# Minibinder variants against MORN repeat containing 2

Target, MORN repeat containing 2 (possibly a single domain): DGECIRTPDGALVRHGDGIHTTPNGIIYTGTWKNDKMNGTGRLEHPSGAVYEGEFKDNMFHGLGTYLFPNGAKYIGNFNENKLEGEGEFIDTQGLEWSGTFHYTAAPGLKLKLEM

Starting minibinder, 94 residues: SESERLSKEAEKLAKQAVKYGKRLKKNPNDKEAQKKAEETAKKMGKVSEELFKIFEKMSIKEMMNFKKEAEKYPDAQPIFIPFRIKLENLLYLN

Folding the sequences together gives this model.
């Protein structure tokens, strides 16, 4: 359900604000561009995990917050759904970790010092 | 298993990171704690990379089992973040 435009060949595509539920239970609320999640949005997985932030062409892109079902939270940058660059993780005990994150690893992860 | 060994190491390193982080909070100029924290961070990064290599070869079922096994190591949560997000994406975004 949401805003649409008609392509030159007559097809309707989502464009603008809308909400979409996939067959496997993902719920996206946010901006669309030509049937792709693009702009600011919120995507909820069936597990209860939630991404809230920027999207580009159906992928997490730019600044976002990833909330895990157990309450832990990652805040940082994404590129093509992958963690990329500086970010922070808040664990279930409230400890805050910061560092550079990559899709494959978290080199240099450090407990954040509060001053 | 190798993944279990690495998960135990990750938990040990995470506890060390907390130990030296608390020392640095009390005295930011504690040079021994600064050095130990840096060494710990490098080791955590290496463990994270080794875990990823193992995780890369897992089927989705094996990854789900590893996620459950990782719950045994609550202090190691920060190291598992890339793996947890990757698994969620594979399960739901494809």
């Amino acid at each position: 359900d949401g805003e649409c435009i008609r392509t030159p060949d007559g097809a309707l595509v989502r464009h603008g604000d809308g909400i979409h539920t996939t067959p496997n239970g993902i719920i996206y609320t946010g901006t669309w561009k030509n049937d792709k999640m693009n702009g600011t949005g919120r995507l909820e997985h069936p597990s209860g995990a939630v991404y809230e932030g920027e999207f580009k062409d159906n992928m997490f892109h730019g600044l976002g917050t990833y909330l895990f079902p157990n309450g832990a939270k990652y805040i940082g940058n994404f590129n093509e759904n992958k963690l990329e660059g500086e970010g922070e993780f808040i664990d279930t005990q409230g400890l805050e970790w910061s560092g550079t994150f990559h899709y494959t690893a978290a080199p240099g992860l450090k407990l954040k010092l509060e001053m | 298993s190798e993944s279990e060994r690495l998960s135990k190491e990750a938990e040990k390193l995470a506890k060390q990171a907390v130990k030296y982080g608390k020392r640095l909070k009390k005295n930011p100029n504690d040079k021994e704690a600064q050095k130990k924290a840096e060494e710990t961070a490098k080791k955590m990064g290496k463990v994270s990379e080794e875990l990823f290599k193992i995780f890369e070869k897992m089927s989705i079922k094996e990854m789900m089992n590893f996620k459950k096994e990782a719950e045994k190591y609550p202090d190691a949560q920060p190291i598992f973040i890339p793996f947890r997000i990757k698994l969620e994406n594979l399960l739901y975004l494809n």

The target site combines strands rich in aromatic and aliphatic side chains with neighbouring loops. Binder helix 4 lies across the strands, from target Trp97 and Phe89 to Ile26 and His45. Helices 1 and 2 meet target Trp97 and the loop residues between Thr104 and Leu113.

All structures and effects on binding here are computed, with nothing measured at the bench. Each step mutates the reference, the best design so far, and is compared with it.

## Step 1: p.Ala17Met and p.Pro78Gln

Binder Ala17 rests on target Trp97, and binder Pro78 sits among target Phe89, Trp97 and Leu109. Predicted affinity falls, so the start remains the reference. The binder shifts pose: Met17 only grazes the target, and Gln78 meets target Phe68 and Phe89. Longer side chains may fit poorly here, though neither mutation is isolated.

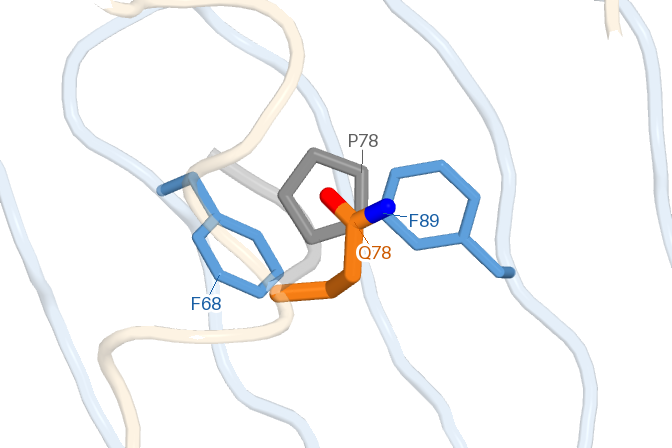
Binder p.Pro78Gln near target Phe68 and Phe89 (blue), with the old side chain gray, the new one orange and the old binder overlaid on the new pose. Dashes in these pictures mark polar contacts in a single prediction; only those that persist from model to model count as bonds in the text.

## Step 2: p.Ala14Tyr and p.Met44Trp

Binder Ala14 skims target Trp97, while binder Met44 lies against it. The score is about level, and neither mutation is kept. Tyr14 covers target Trp97 and hydrogen-bonds to target Asp91, but Trp44 contacts target Leu109 instead, and binder Asn89 loses its hydrogen bond. Gains and losses may cancel.

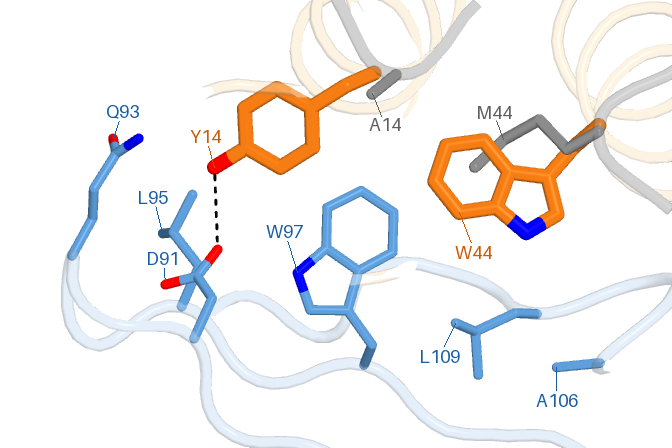
Binder p.Ala14Tyr and p.Met44Trp with target Asp91, Trp97 and Leu109.

## Step 3: p.Pro82Gly and p.Lys86Arg

In helix 4, binder Pro82 brushes target Tyr103 to Ala105, and binder Lys86 has no lasting contact. This variant is predicted to bind far more tightly and becomes the reference. Arg86 hydrogen-bonds to target Tyr103, while binder Glu49, Phe55 and Gln77 gain contacts. Gly82 itself touches little, but removing a mid-helix proline may let the helix settle. This step alone cannot divide the credit.

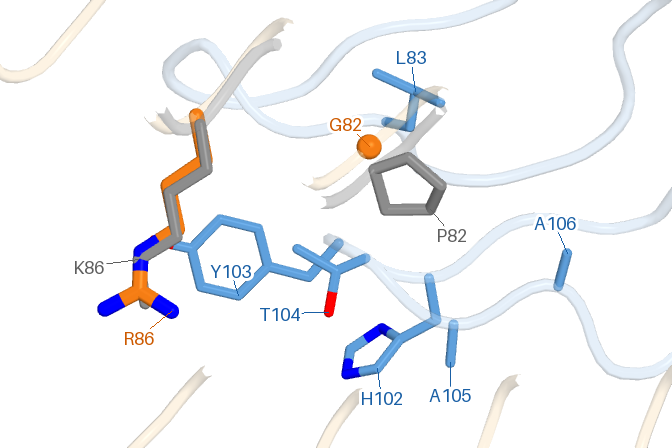
Binder p.Pro82Gly and p.Lys86Arg with target Leu83, Tyr103 and Thr104.

## Step 4: p.Ile81Asn and p.Ile85Val

Both binder isoleucines lie on a hydrophobic patch around target Phe68 and Leu83. The variant is far inferior by the score and is dropped. It cannot be placed reliably, so its contacts are unknown. A polar amide on this patch, a shorter side chain at 85, or both could be responsible.

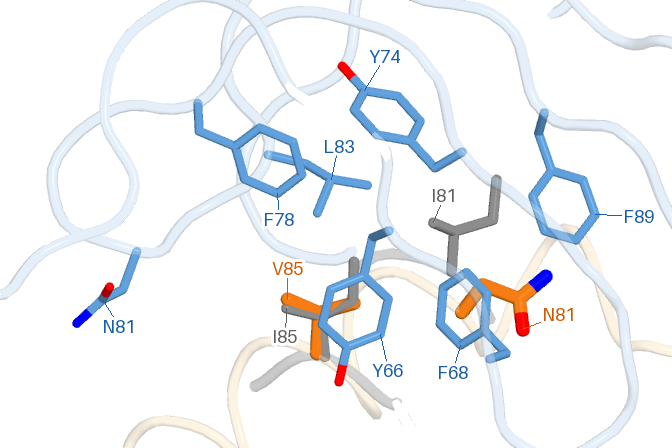
Binder p.Ile81Asn and p.Ile85Val with target Tyr66, Phe68, Leu83 and Phe89.

## Step 5: p.Leu24Met

Binder Leu24, in helix 1, touches target Leu113. Predicted affinity hardly moves, and the reference stands. Met24 holds no steady contact, which suggests that this peripheral packing contributes little.

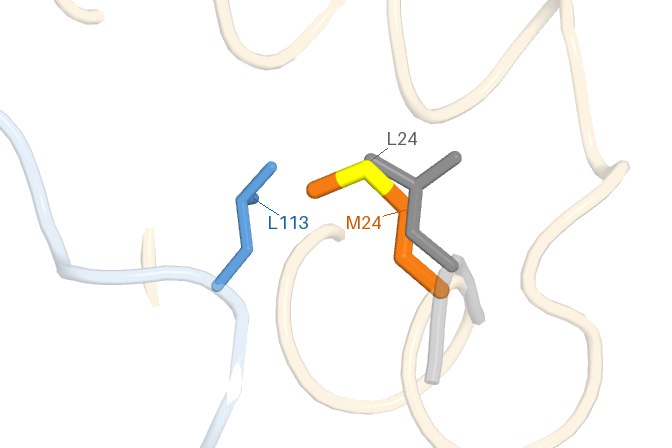
Binder p.Leu24Met beside target Leu113.

## Step 6: p.Leu24Arg and p.Tyr92Ile

Binder Leu24 meets target Leu113. Binder Tyr92, ending helix 4, lies against target Ile26, His45 and Pro46, with a backbone hydrogen bond to target Asn24. The variant is predicted to bind more weakly and is set aside. Arg24 still reaches target Leu113, but Ile92 loses target Pro46 and the hydrogen bond, and neighbouring binder Leu93 loses packing. The missing ring is the likelier cause, though it is not tested alone.

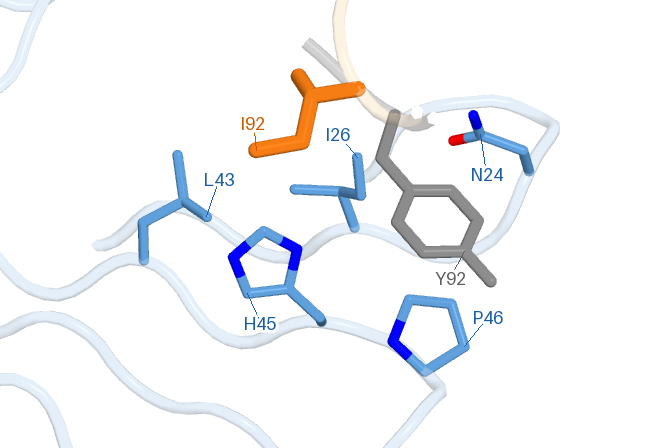
Binder p.Tyr92Ile with target Asn24, Ile26, His45 and Pro46.

## Step 7: p.Asn89Ala

Binder Asn89, in helix 4, touches target Phe60 and hydrogen-bonds to the backbone of target Asn81. Predicted affinity falls, so asparagine stays. Ala89 contacts target Asn81 but has no side-chain amide to bond with it, which probably explains the loss. Binder Gln77 and Arg86 also lose hydrogen bonds.

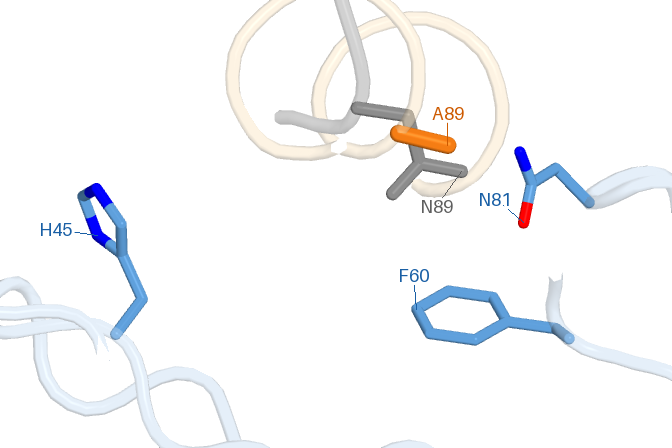
Binder p.Asn89Ala with target His45, Phe60 and Asn81.

## Step 8: p.Asp75Tyr

Binder Asp75, early in helix 4, scarcely reaches target Gln93. The mutant is superior by the score and is the new reference. Tyr75 lies against target Gln93 and Leu95. Its ring plausibly buries surface that a short carboxylate cannot, outweighing the lost hydrogen bonding between binder Gln77 and target Thr92.

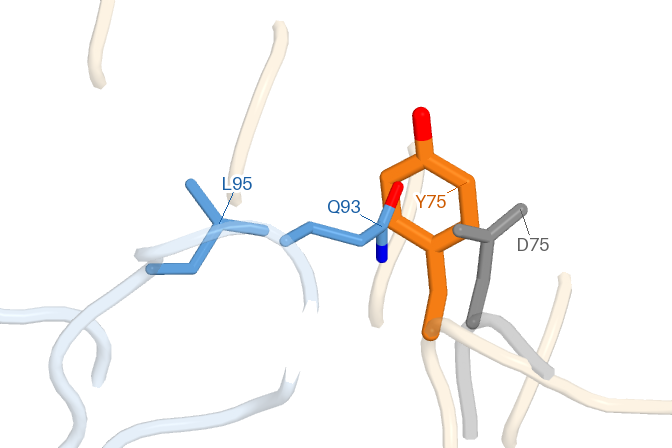
Binder p.Asp75Tyr with target Gln93 and Leu95.

## Step 9: p.Ser48Leu and p.Ile81Ala

Binder Ser48, in helix 2, hydrogen-bonds to the backbone of target Ala106. Binder Ile81 contacts target Phe68, Tyr74, Leu83, Phe89 and Phe101. Predicted affinity falls sharply, and the pair is discarded. Leu48 touches target Ala106 without the bond, Ala81 retains only target Phe89, and binder Leu24, Met44 and Phe52 lose contacts. Leucine may push helix 2 off the target loop, but this step cannot separate the mutations.

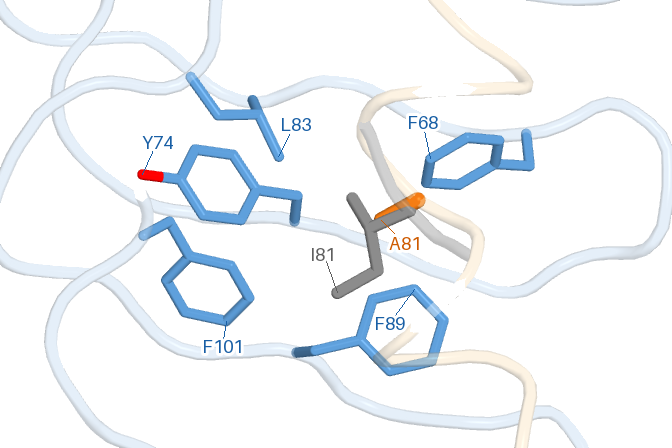
Binder p.Ile81Ala with target Phe68, Tyr74, Leu83, Phe89 and Phe101.

## Step 10: p.Phe55Ser and p.Tyr92Leu

Binder Phe55, in helix 2, leans on target Thr104, and binder Tyr92 engages target Asn24, Ile26, His45 and Pro46. The variant is predicted to bind far more weakly, leaving the reference in place. Ser55 makes only glancing contact, and Leu92 loses target Asn24 and Pro46, as isoleucine did. Removing either aromatic ring could contribute.

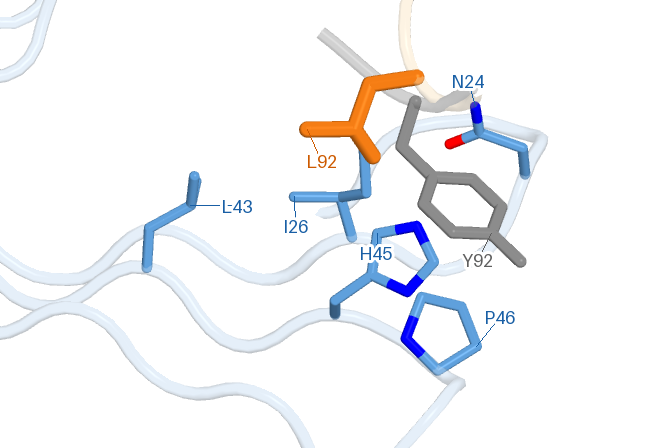
Binder p.Tyr92Leu with target Asn24, Ile26, His45 and Pro46.

## Step 11: p.Ala41Trp and p.Arg86Trp

Binder Ala41, in helix 2, grazes target Leu109 and Lys110, while binder Arg86 hydrogen-bonds to target Tyr103. The result is roughly a tie, and neither mutation is kept. Trp41 meets target Lys110 and Leu111, and Trp86 meets target Lys82 and Thr104. Both positions seem to accept bulk without a net benefit.

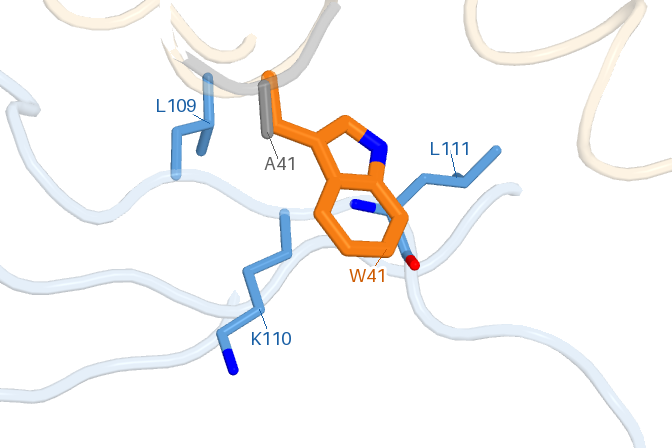
Binder p.Ala41Trp with target Leu109, Lys110 and Leu111.

## Step 12: p.Pro78Ala and p.Arg86Gln

Binder Pro78 nestles among target Phe89, Trp97 and Leu109, and binder Arg86 bonds to target Tyr103. By the score this pair is far inferior, and it is dropped. No dependable binding pose emerges. Since position 86 appears to tolerate tryptophan, losing the compact proline ring is the more plausible cause.

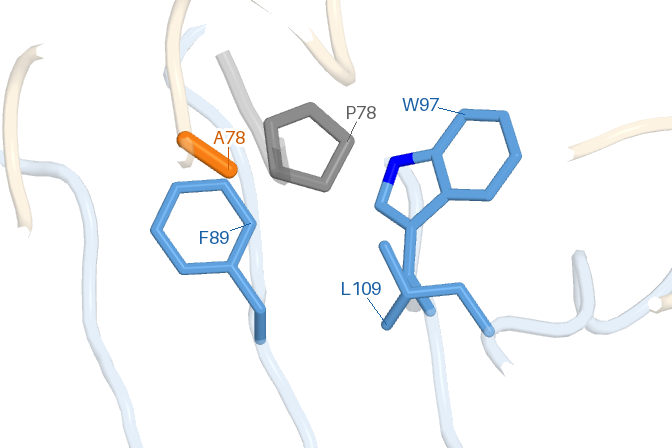
Binder p.Pro78Ala with target Phe89, Trp97 and Leu109.

## Step 13: p.Lys22Arg

Binder Lys22, in helix 1, makes no persistent target contact. Predicted affinity is essentially unchanged, and the reference holds. Arg22 also stays clear of the target and keeps the positive charge, consistent with a neutral swap.

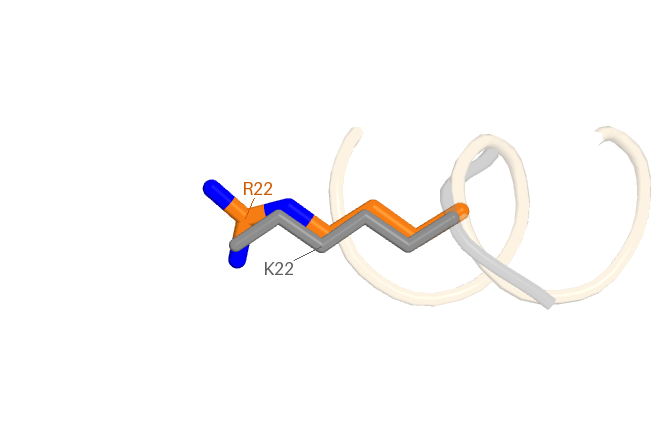
Binder p.Lys22Arg, with no target residue near enough to draw.

## Step 14: p.Glu88Gln

Binder Glu88, in helix 4, hydrogen-bonds to target Ser47. The mutant is predicted to bind more weakly, so glutamate stays. Gln88 bonds to target His45 instead, and binder Leu93 loses target Ile26 and His45. The carboxylate may be the better partner for the serine hydroxyl.

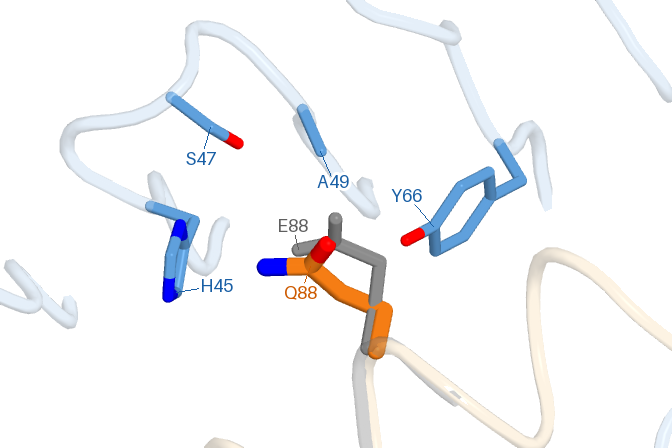
Binder p.Glu88Gln with target His45, Ser47, Ala49 and Tyr66.

## Step 15: p.Ile79Val

Binder Ile79, in helix 4, lightly brushes target Thr104 and Leu109. The variant scores about the same and is not adopted. Val79 makes equally faint contact, so the missing methyl group probably buries little.

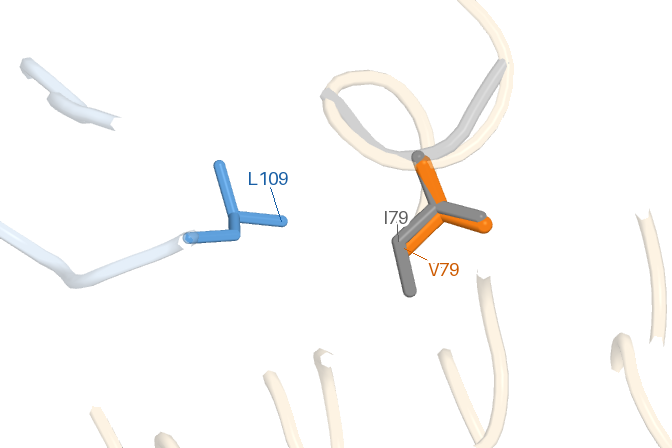
Binder p.Ile79Val beside target Leu109.

## Step 16: p.Ala17Leu and p.Val18Glu

In helix 1, binder Ala17 touches target Trp97 and binder Val18 touches target Leu111. Predicted affinity falls steeply, and both mutations are discarded. Leu17 finds no stable contact, Glu18 stays against target Leu111, and binder Leu24 and Phe55 lose packing. Bulk at 17 or charge beside a leucine may unseat the helix.

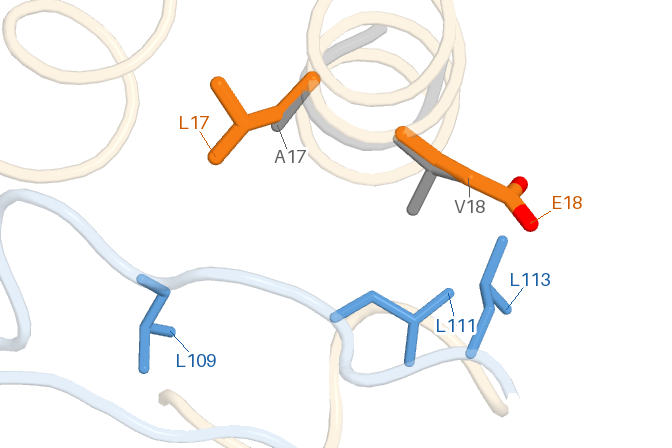
Binder p.Ala17Leu and p.Val18Glu with target Leu109, Leu111 and Leu113, the old binder overlaid on the new pose.

## Step 17: p.Lys22Arg and p.Ile81Ala

Binder Lys22 lies off the interface, while binder Ile81 contacts target Phe68, Tyr74, Leu83, Phe89 and Phe101. Predicted affinity rises, and both mutations enter the reference. Arg22 still has no steady contact, Ala81 touches only target Phe89, and binder Glu38 gains a salt bridge to target Lys110.

Because p.Lys22Arg alone is neutral, the gain probably comes from alanine. Its reduced contacts do not explain this, although a small nonpolar side chain may let the binder seat differently. The result also points to p.Ser48Leu as the problem in step 9.

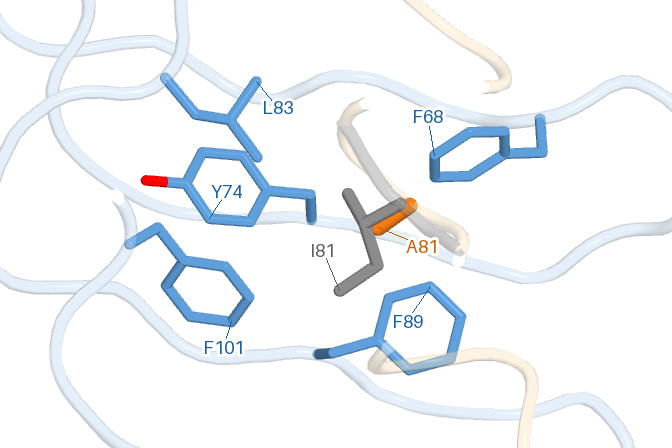
Binder p.Ile81Ala among target Phe68, Tyr74, Leu83, Phe89 and Phe101.

## Step 18: p.Arg86Lys

Binder Arg86 lies along target Tyr103 and Thr104, hydrogen-bonding to the tyrosine. Predicted binding is about equal, and arginine stays. Lys86 keeps the packing without the bond. That bond therefore seems dispensable, making p.Pro82Gly the likely source of the gain in step 3.

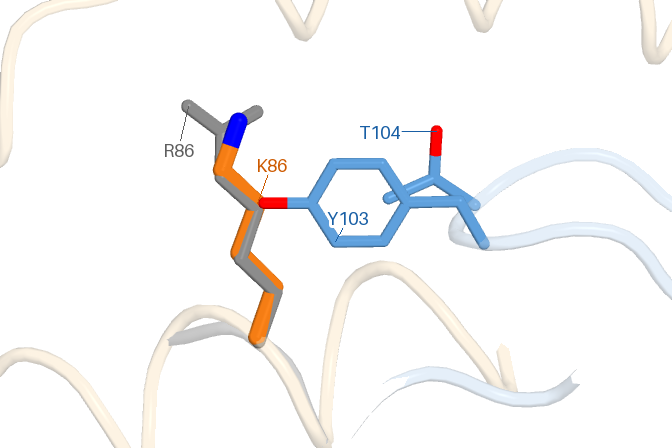
Binder p.Arg86Lys with target Tyr103 and Thr104.

## The final design

The best design comes from step 17 and carries p.Lys22Arg, p.Asp75Tyr, p.Ile81Ala, p.Pro82Gly and p.Lys86Arg. It is predicted to bind far more tightly than the start, with a confidently modelled interface.

Final sequence: SESERLSKEAEKLAKQAVKYGRRLKKNPNDKEAQKKAEETAKKMGKVSEELFKIFEKMSIKEMMNFKKEAEKYPYAQPIFAGFRIRLENLLYLN

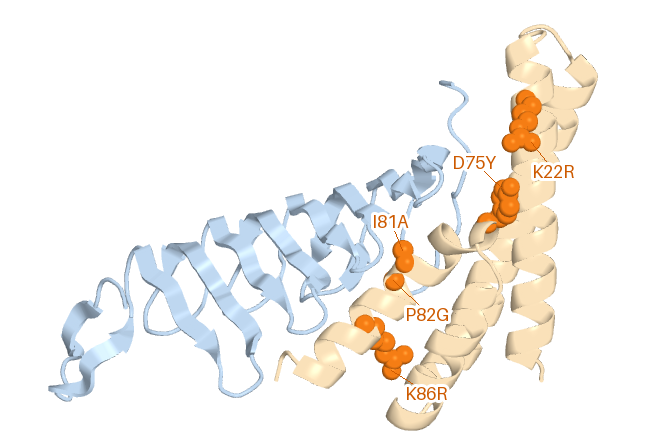
The final complex, with the target pale blue, the binder pale orange and side chains that differ from the start as orange spheres.

## What this target wants

The predictions favor a binder whose helix 4 lays nonpolar side chains along the target strands: Tyr75 against target Gln93 and Leu95, a small Ala81 on target Phe89, and glycine rather than proline at 82. Paired mutations also support keeping binder Pro78 by target Trp97, Ile85 on the aromatic patch and Tyr92 by target His45 and Pro46.

Among the binder's polar residues, the predictions prefer Glu88 to glutamine opposite target Ser47, and Asn89 to alanine, although Asn89 is not among the final contacts. Helices 1 and 2 appear to need small residues at 17 and 48, with serine bonding to the target Ala106 backbone.

The changes to avoid, on the evidence of paired mutations, are replacing binder Pro78, adding bulk at 17 or 48, and putting an aliphatic residue at 92. Charge at 18, serine at 55, asparagine at 81 and valine at 85 are also suspect. Binder positions 22, 24, 79 and 86 tolerate conservative swaps, and extra contact alone does not ensure higher predicted affinity.